# Substitutions in a nanobody directed at UPF0235 protein emb_1c0171

The target is UPF0235 protein emb_1c0171 from Actinomycetota, or possibly one domain of it.

Target sequence: MGVVFGVKVTPKARSNGCDGWSGAELAVRVTAAPDRGQANAAVCAVIADALGVPKSSVRVVRGHTSRHKLVEVDGVDEPDLERAFGPRPTPLL

Starting nanobody, numbered sequentially along the chain: QLQLVESGGGLVQAGGSMRLSCAASRNIVDYVYGWHRQAPGKQRELVAKIIDDRVSMADSVKGRFTISRDNTKNTVYLQMNSLKVEDTAVYYCAALDMSNFQFYWGQGTQVTVSS

Here is the predicted structure of the unmutated complex.
């Protein structure tokens, strides 16, 4: 079973990457332009790579046109997220 | 603020069924809902979640447990069938506001499965 969490996206960054939690949101940088399709695909790819899961396991479920997105990841649990991105103050769904 | 109140827990024999309810203090349309459980001496685990109409279940309960919601009653349910002793835990309802990512947590209800 997967988990759902918030992501804050910085598009047009110098490099792709994850910068840990800022409150309830994972900070994610992508080099892709803020074009909704390109940025969303890049966000999923960055998260999938960081977690070692297939890109198809990661999807945007809310905020497709916003820098604040809700992302779902299948095949991981709360310890997997903590290992990859550090601890969060709140539980996951 | 959203309040969540669980009910329906108690003692049940292995192989039995039980339905947990989670009453929300306001409408439940734009929330992710889920159930966590914590068995004695174990870490809390996510058991089931529902987002829009998509349901996800932990492998340990898949085929036995079902999550559902009734928006008209502001209530989320966990139907538990074919209960096992290892299902013994405190069950917590949880909600995530999809707009501001605020997390809400109920008080828990005890489920005890006896052999």
């Amino acid at each position: 079973m997967g988990v759902v969490f918030g992501v804050k996206v910085t598009p047009k960054a110098r490099s792709n990457g994850c910068d840990g939690w800022s409150g309830a949101e994972l900070a994610v940088r992508v080099t892709a332009a803020p074009d909704r399709g390109q940025a969303n695909a890049a966000v999923c790819a960055v998260i999938a790579d960081a977690l070692g899961v297939p890109k198809s396991s990661v999807r945007v479920v809310r905020g497709h046109t916003s820098r604040h997105k809700l992302v779902e990841v299948d095949g991981v649990d709360e310890p997997d997220l903590e290992r990859a991105f550090g601890p969060r103050p709140t539980p996951l769904l | 603020q959203l309040q969540l109140v669980e009910s329906g827990g108690g003692l049940v024999q292995a192989g039995g069924s039980m339905r947990l309810s989670c009453a929300a203090s306001r409408n439940i349309v734009d929330y992710v809902y889920g159930w966590h459980r914590q068995a004695p001496g174990k870490q809390r685990e996510l058991v089931a979640k529902i987002i829009d109409d998509r349901v996800s279940m932990a492998d340990s309960v898949k085929g036995r447990f079902t999550i559902s919601r009734d928006n008209t009653k502001n209530t989320v349910y966990l139907q538990m069938n074919s209960l096992k002793v290892e299902d013994t835990a405190v069950y917590y309802c949880a909600a995530l506001d999809m707009s501001n990512f605020q997390f809400y947590w109920g008080q828990g209800t005890q489920v005890t499965v006896s052999s």

All structures and binding outcomes below come from computed predictions of the interface, not from measurement.

## 1. D97H+F103N

The CDR3 pair D97H+F103N is predicted to leave binding about the same. Binder Phe103 lies against target Thr90, Pro91 and Leu93, whereas Asn103 meets Leu92 instead. Binder His36 loses its hydrogen bond to the target's Leu92 backbone, and binder Trp105 leaves target Pro91. Position 97 makes no stable contact in either form. The starting sequence remains the working design.

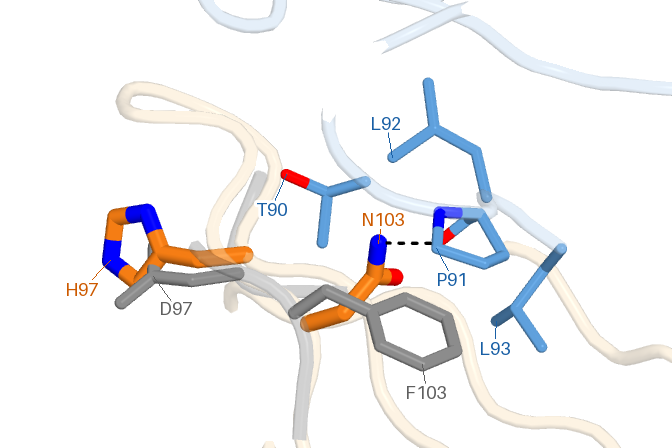
D97H+F103N with target Thr90, Pro91, Leu92 and Leu93; old side chains are gray, new ones orange and target residues blue. Each close-up shows one of several predicted models, with close polar atoms joined by dashes; the text goes by what most predictions agree on, which may be fewer bonds.

## 2. M98D

M98D, in CDR3, is predicted to impair binding and is not kept. Like methionine, the aspartate rests against target Arg62 and Leu70. It gains a salt bridge to Arg62, but binder Asp30 exchanges its own bridge for a backbone hydrogen bond. The charge pair thus merely moves, while target Leu70 probably suffers from losing a hydrophobic partner.

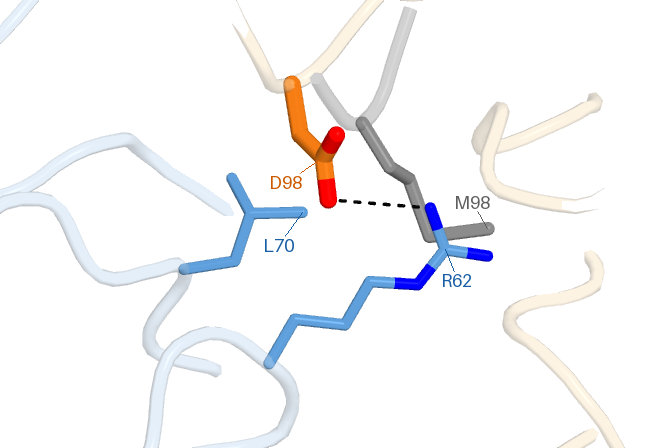
M98D with target Arg62 and Leu70.

## 3. D52S+A94F

Together, D52S in CDR2 and A94F in CDR3 are predicted to impair binding. Binder Phe94 gains contact with target Leu93, but Ser52 cannot keep the aspartate's salt bridge to target Arg62, and binder Asp30 loses its bridge too. Packing also shifts, with gains at binder Ile51 and Leu96 and losses at Val32 and Leu46. Either substitution could be responsible, and both are dropped.

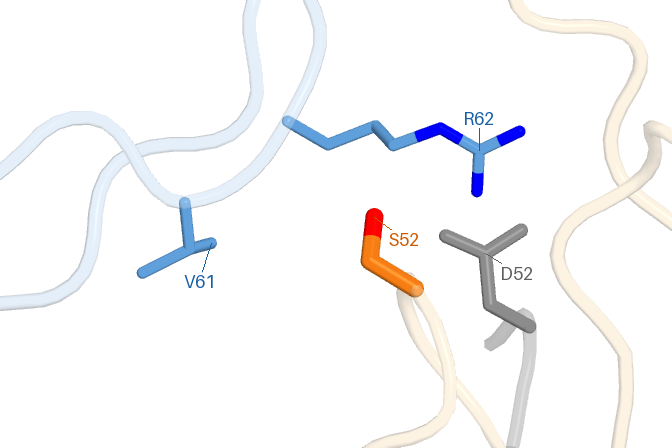
D52S with target Val61 and Arg62, the old binder laid onto the new pose.

## 4. G34Y

Predicted binding is essentially unchanged by G34Y in CDR1. The glycine grazes target Leu93, and the tyrosine only brushes target Val4. New contacts elsewhere, with target Met1 and Ala24, may offset those that binder Val32, His36 and Leu46 lose with the target's C-terminal tail. The working design keeps Gly34.

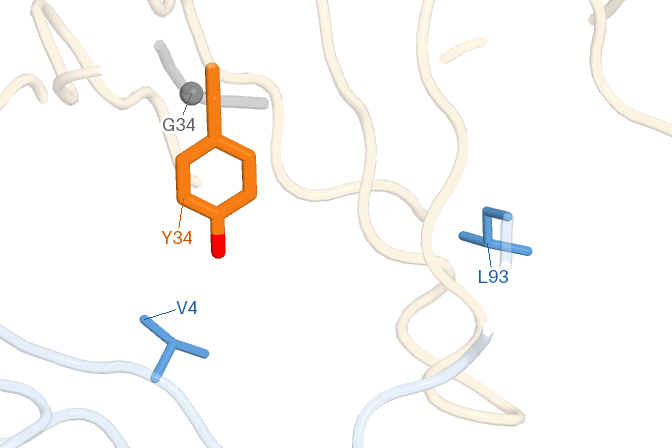
G34Y with target Val4 and Leu93.

## 5. D52F+F101Y

D52F+F101Y is predicted to impair binding severely and is discarded. Beforehand, binder Asp52 pairs with target Arg62, and Phe101 in CDR3 sits against target Gly6, Glu25, Lys69 and Leu70. The variant cannot be placed reliably on the target. Replacing a charge with a bulky ring could be costly, as could adding a hydroxyl to a packed ring, but this step cannot separate them.

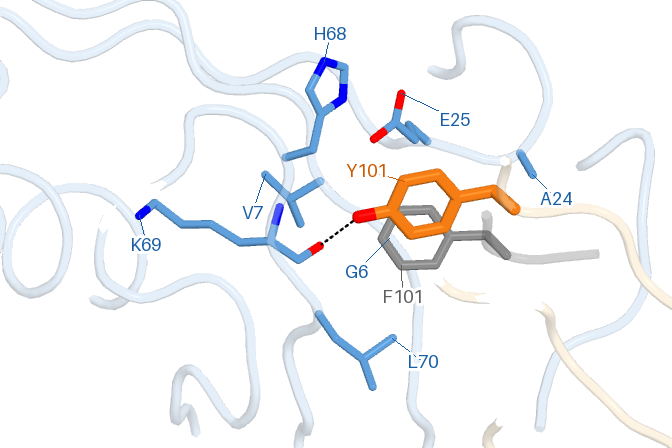
F101Y with target Gly6, Val7, Ala24, Glu25, His68, Lys69 and Leu70.

## 6. L96I+F101I

Combining L96I and F101I in CDR3 is predicted to impair binding. Binder Ile96 engages target Leu70 and Leu93 more closely than leucine does, but Ile101 retains only target Glu25 from the patch that phenylalanine covers. Loss of the broad aromatic face is a plausible cause, although it is not tested alone. Neither substitution is kept.

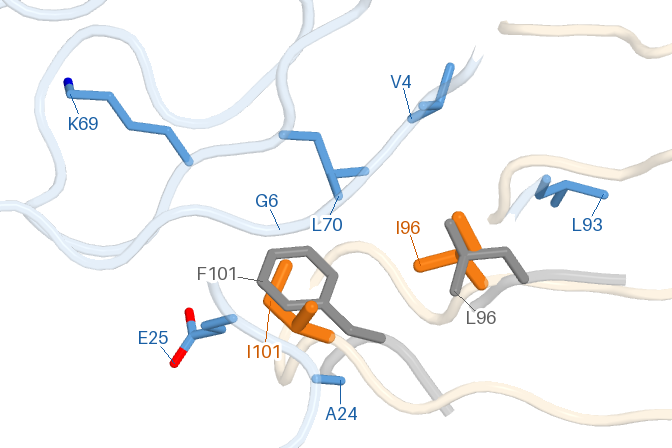
L96I+F101I with target Val4, Gly6, Ala24, Glu25, Lys69, Leu70 and Leu93.

## 7. S99D+Q102D

S99D+Q102D is predicted to improve binding, and both substitutions enter the working design. Neither original CDR3 residue holds a lasting contact with the target. Afterwards Asp99 just reaches target Arg62, while Asp102 still has no partner. Added negative charge near the arginine may help, but the gain belongs to the pair.

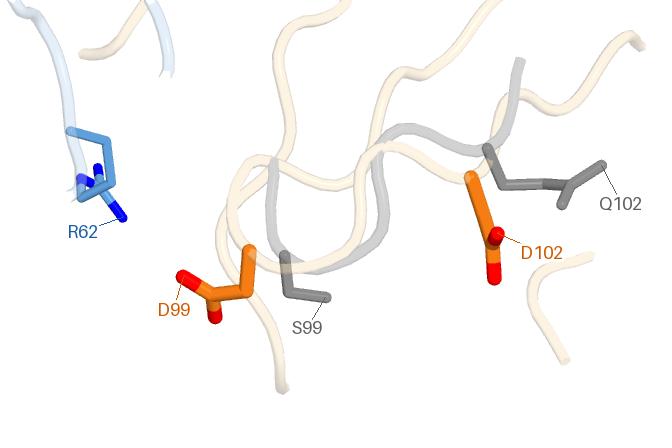
S99D+Q102D with target Arg62.

## 8. D52G+L96F

The pair D52G+L96F is predicted to impair binding greatly, so the working design stands. Binder Asp52 had bridged to target Arg62, and Leu96 had lightly touched target Val4, Leu70 and Leu93. No dependable model of the new complex emerges, leaving lost charge, a looser CDR2 and crowding by the ring as conjectures.

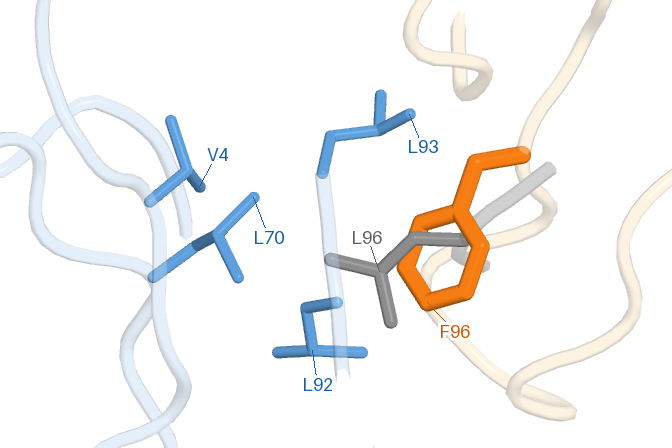
L96F with target Val4, Leu70, Leu92 and Leu93.

## 9. L96Q

On its own, L96Q is predicted to impair binding severely and is rejected. Although binder Leu96 only skims target Val4, Leu70 and Leu93, these neighbours are all hydrophobic. The variant's placement is uncertain, but a polar amide would probably find few hydrogen-bond partners among them. Light contact evidently need not mean that a position is free to vary.

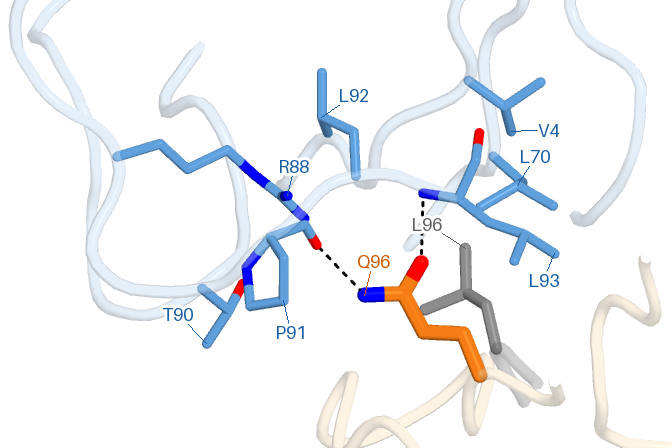
L96Q with target Val4, Leu70, Arg88 and Thr90 to Leu93.

## 10. K49Q

K49Q, in CDR2, is predicted to impair binding sharply. Binder Lys49 hydrogen-bonds to the backbone of target Gly2 and leans on target Leu93, linking both ends of the target chain. Glutamine yields no trustworthy bound arrangement, perhaps because it lacks the reach and charge for this role. Lys49 stays.

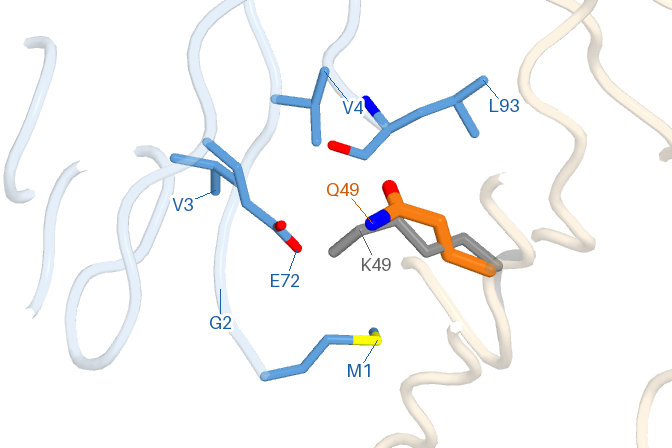
K49Q laid onto the earlier design's pose, with target Met1 to Val4, Glu72 and Leu93.

## 11. Y33L

The CDR1 substitution Y33L is predicted to improve binding and is carried forward. Tyrosine and leucine alike make only marginal contact with target Leu93, so the effect appears indirect. Binder Ala94 now settles against that leucine, and binder Asp99 forms a salt bridge to target Arg62 as binder Asp52 gives one up. The smaller side chain may let the loops seat differently.

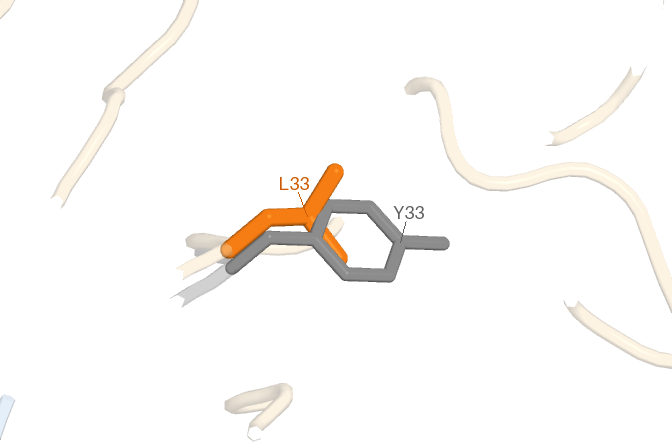
Y33L, with no target residue close enough to be drawn.

## 12. D97H

Made alone, D97H is predicted to improve binding, and it joins the working design. Neither side chain touches the target consistently, so the contacts do not explain the gain. F103N may have masked a similar benefit in step 1, though the surrounding sequence differs there.

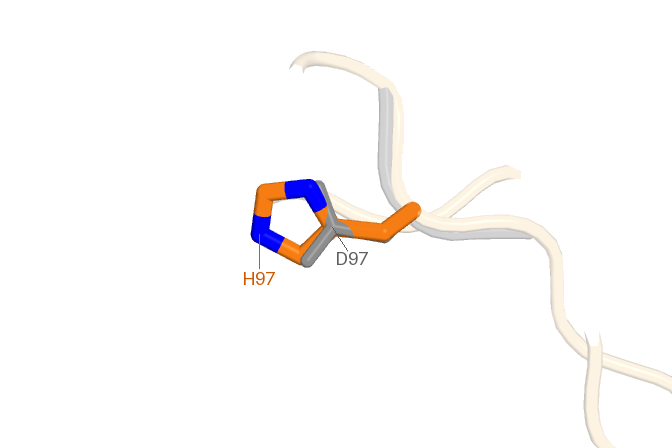
D97H, with no target residue near enough to show.

## 13. R54K

R54K, in CDR2, makes no appreciable difference to predicted binding. Lysine preserves both the salt bridge to target Glu72 and the proximity to the like-charged target Arg59. Either basic side chain seems to serve, and the working design retains Arg54.

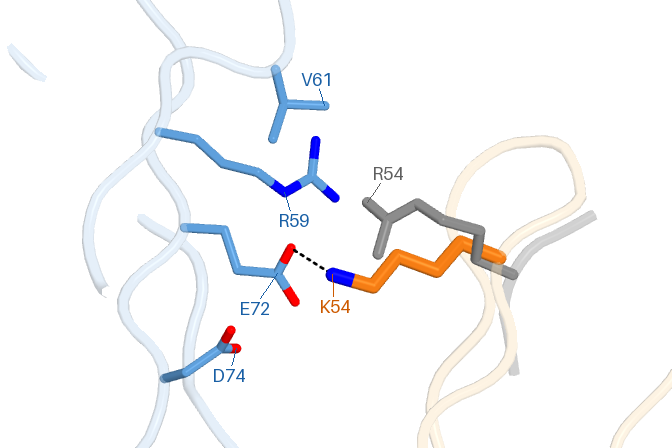
R54K with target Arg59, Val61, Glu72 and Asp74.

## 14. S56V

The framework substitution S56V is predicted to impair binding and is set aside. Both serine and valine lie against target Met1, and binder His36 and Lys49 even gain interactions with target Leu93. These contacts offer no clear reason for the decline.

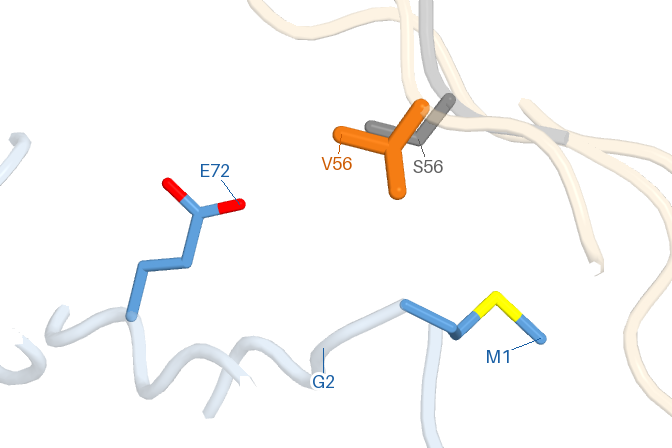
S56V with target Met1, Gly2 and Glu72.

## 15. I51L

With I51L in CDR2, predicted binding stays about level. Isoleucine grazes target Val4 and Glu72, while leucine grazes Val4, Val61 and Leu70. Binder Lys49 gains a salt bridge to target Glu72 without evident net benefit. This loosely packed position seems to accept either isomer, and Ile51 remains.

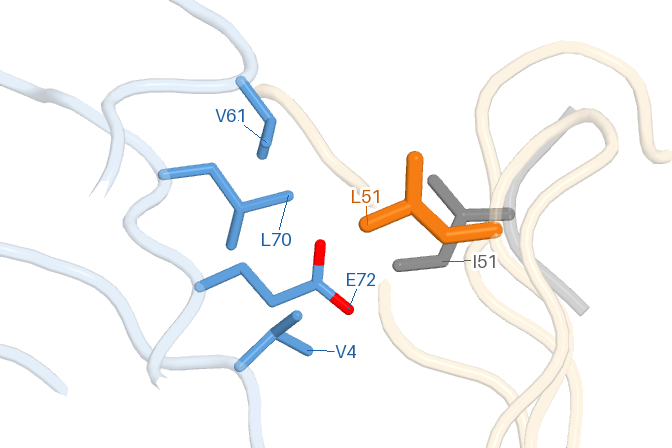
I51L with target Val4, Val61, Leu70 and Glu72.

## 16. S56L

S56L is predicted to impair binding and is not adopted. Leucine keeps serine's contact with target Met1, while binder Lys49 adds contact with that methionine and a hydrogen bond to the target's Leu93 backbone. As with valine, added contacts accompany a poorer result, suggesting that this position prefers a small or polar residue.

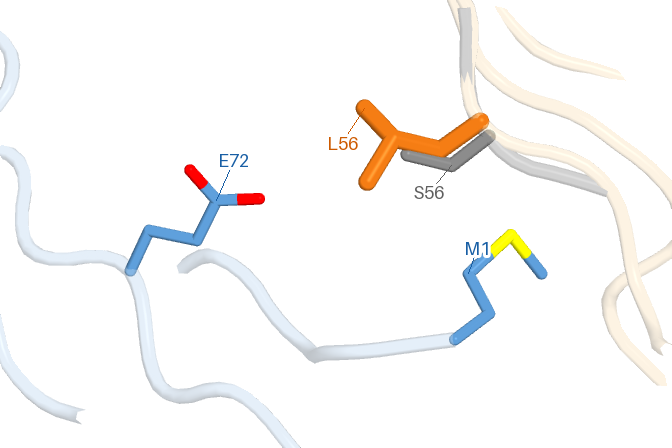
S56L with target Met1 and Glu72.

## 17. R54W

Introducing R54W is predicted to impair binding, and Arg54 is retained. Tryptophan removes the positive charge beside target Arg59, which it only brushes, but forfeits the salt bridge to target Glu72. Given that lysine is tolerated, the bridge appears to outweigh the nearby repulsion.

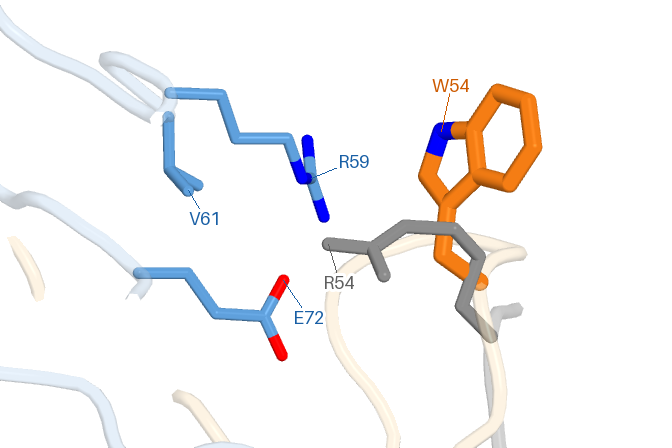
R54W with target Arg59, Val61 and Glu72.

## 18. V32L

V32L, in CDR1, is predicted to impair binding severely and is not kept. Both side chains sit against target Val4 and Leu93. Elsewhere, binder His36 and Lys49 gain contacts, while binder Phe101 loses target His68. The longer side chain may displace the binder, but the contacts do not account for so large an effect.

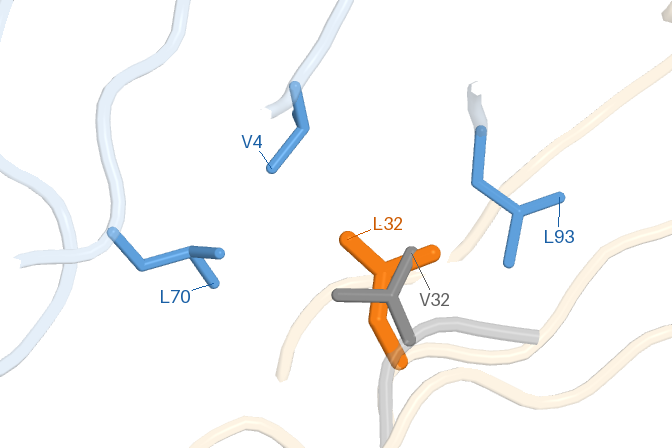
V32L with target Val4, Leu70 and Leu93.

## What the target asks of a binder

The best design of the series carries Y33L+D97H+S99D+Q102D. It is predicted to bind far better than the start, and its interface is modelled with confidence.

Final sequence: QLQLVESGGGLVQAGGSMRLSCAASRNIVDYVLGWHRQAPGKQRELVAKIIDDRVSMADSVKGRFTISRDNTKNTVYLQMNSLKVEDTAVYYCAALHMDNFDFYWGQGTQVTVSS

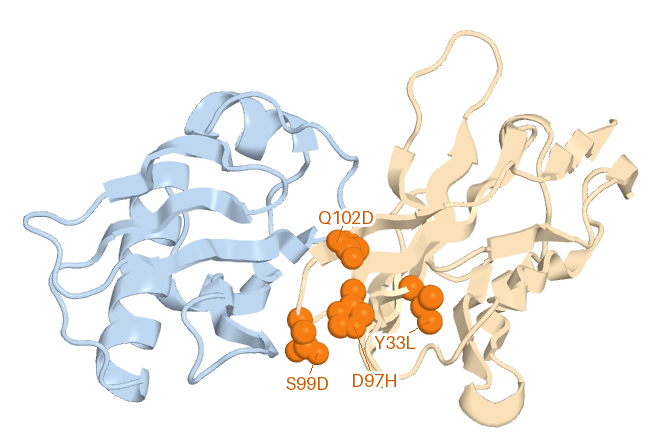
The whole final complex, with the target pale blue, the binder pale orange and side chains that differ from the start as orange spheres.

The predictions favor a largely hydrophobic cradle for the target's C-terminal tail. Binder Val32, Leu46, Lys49, Ala94 and Phe103 surround target Leu93, binder Phe103 and Trp105 cover target Pro91, and binder His36 hydrogen-bonds to the backbone of target Leu92. At the target's N terminus, they favor lysine at binder position 49 for the Gly2 backbone and serine at binder position 56 beside Met1.

Along the target's strands, the preferred design places Phe101 over target Gly6, Glu25 and His68 to Leu70, and Met98 against target Arg62 and Leu70. Acidic binder residues at 30 and 99 pair with target Arg62, and a basic residue at 54 pairs with target Glu72. Binder Leu33 and His97 are favored despite little or no direct contact.

In the binder, the predictions argue against lengthening Val32 to leucine, making Leu96 or Met98 polar, neutralizing Lys49 or Arg54, and placing larger hydrophobic residues at 56. Replacing Asp52 or Phe101 also warrants caution, although each is changed only alongside another substitution.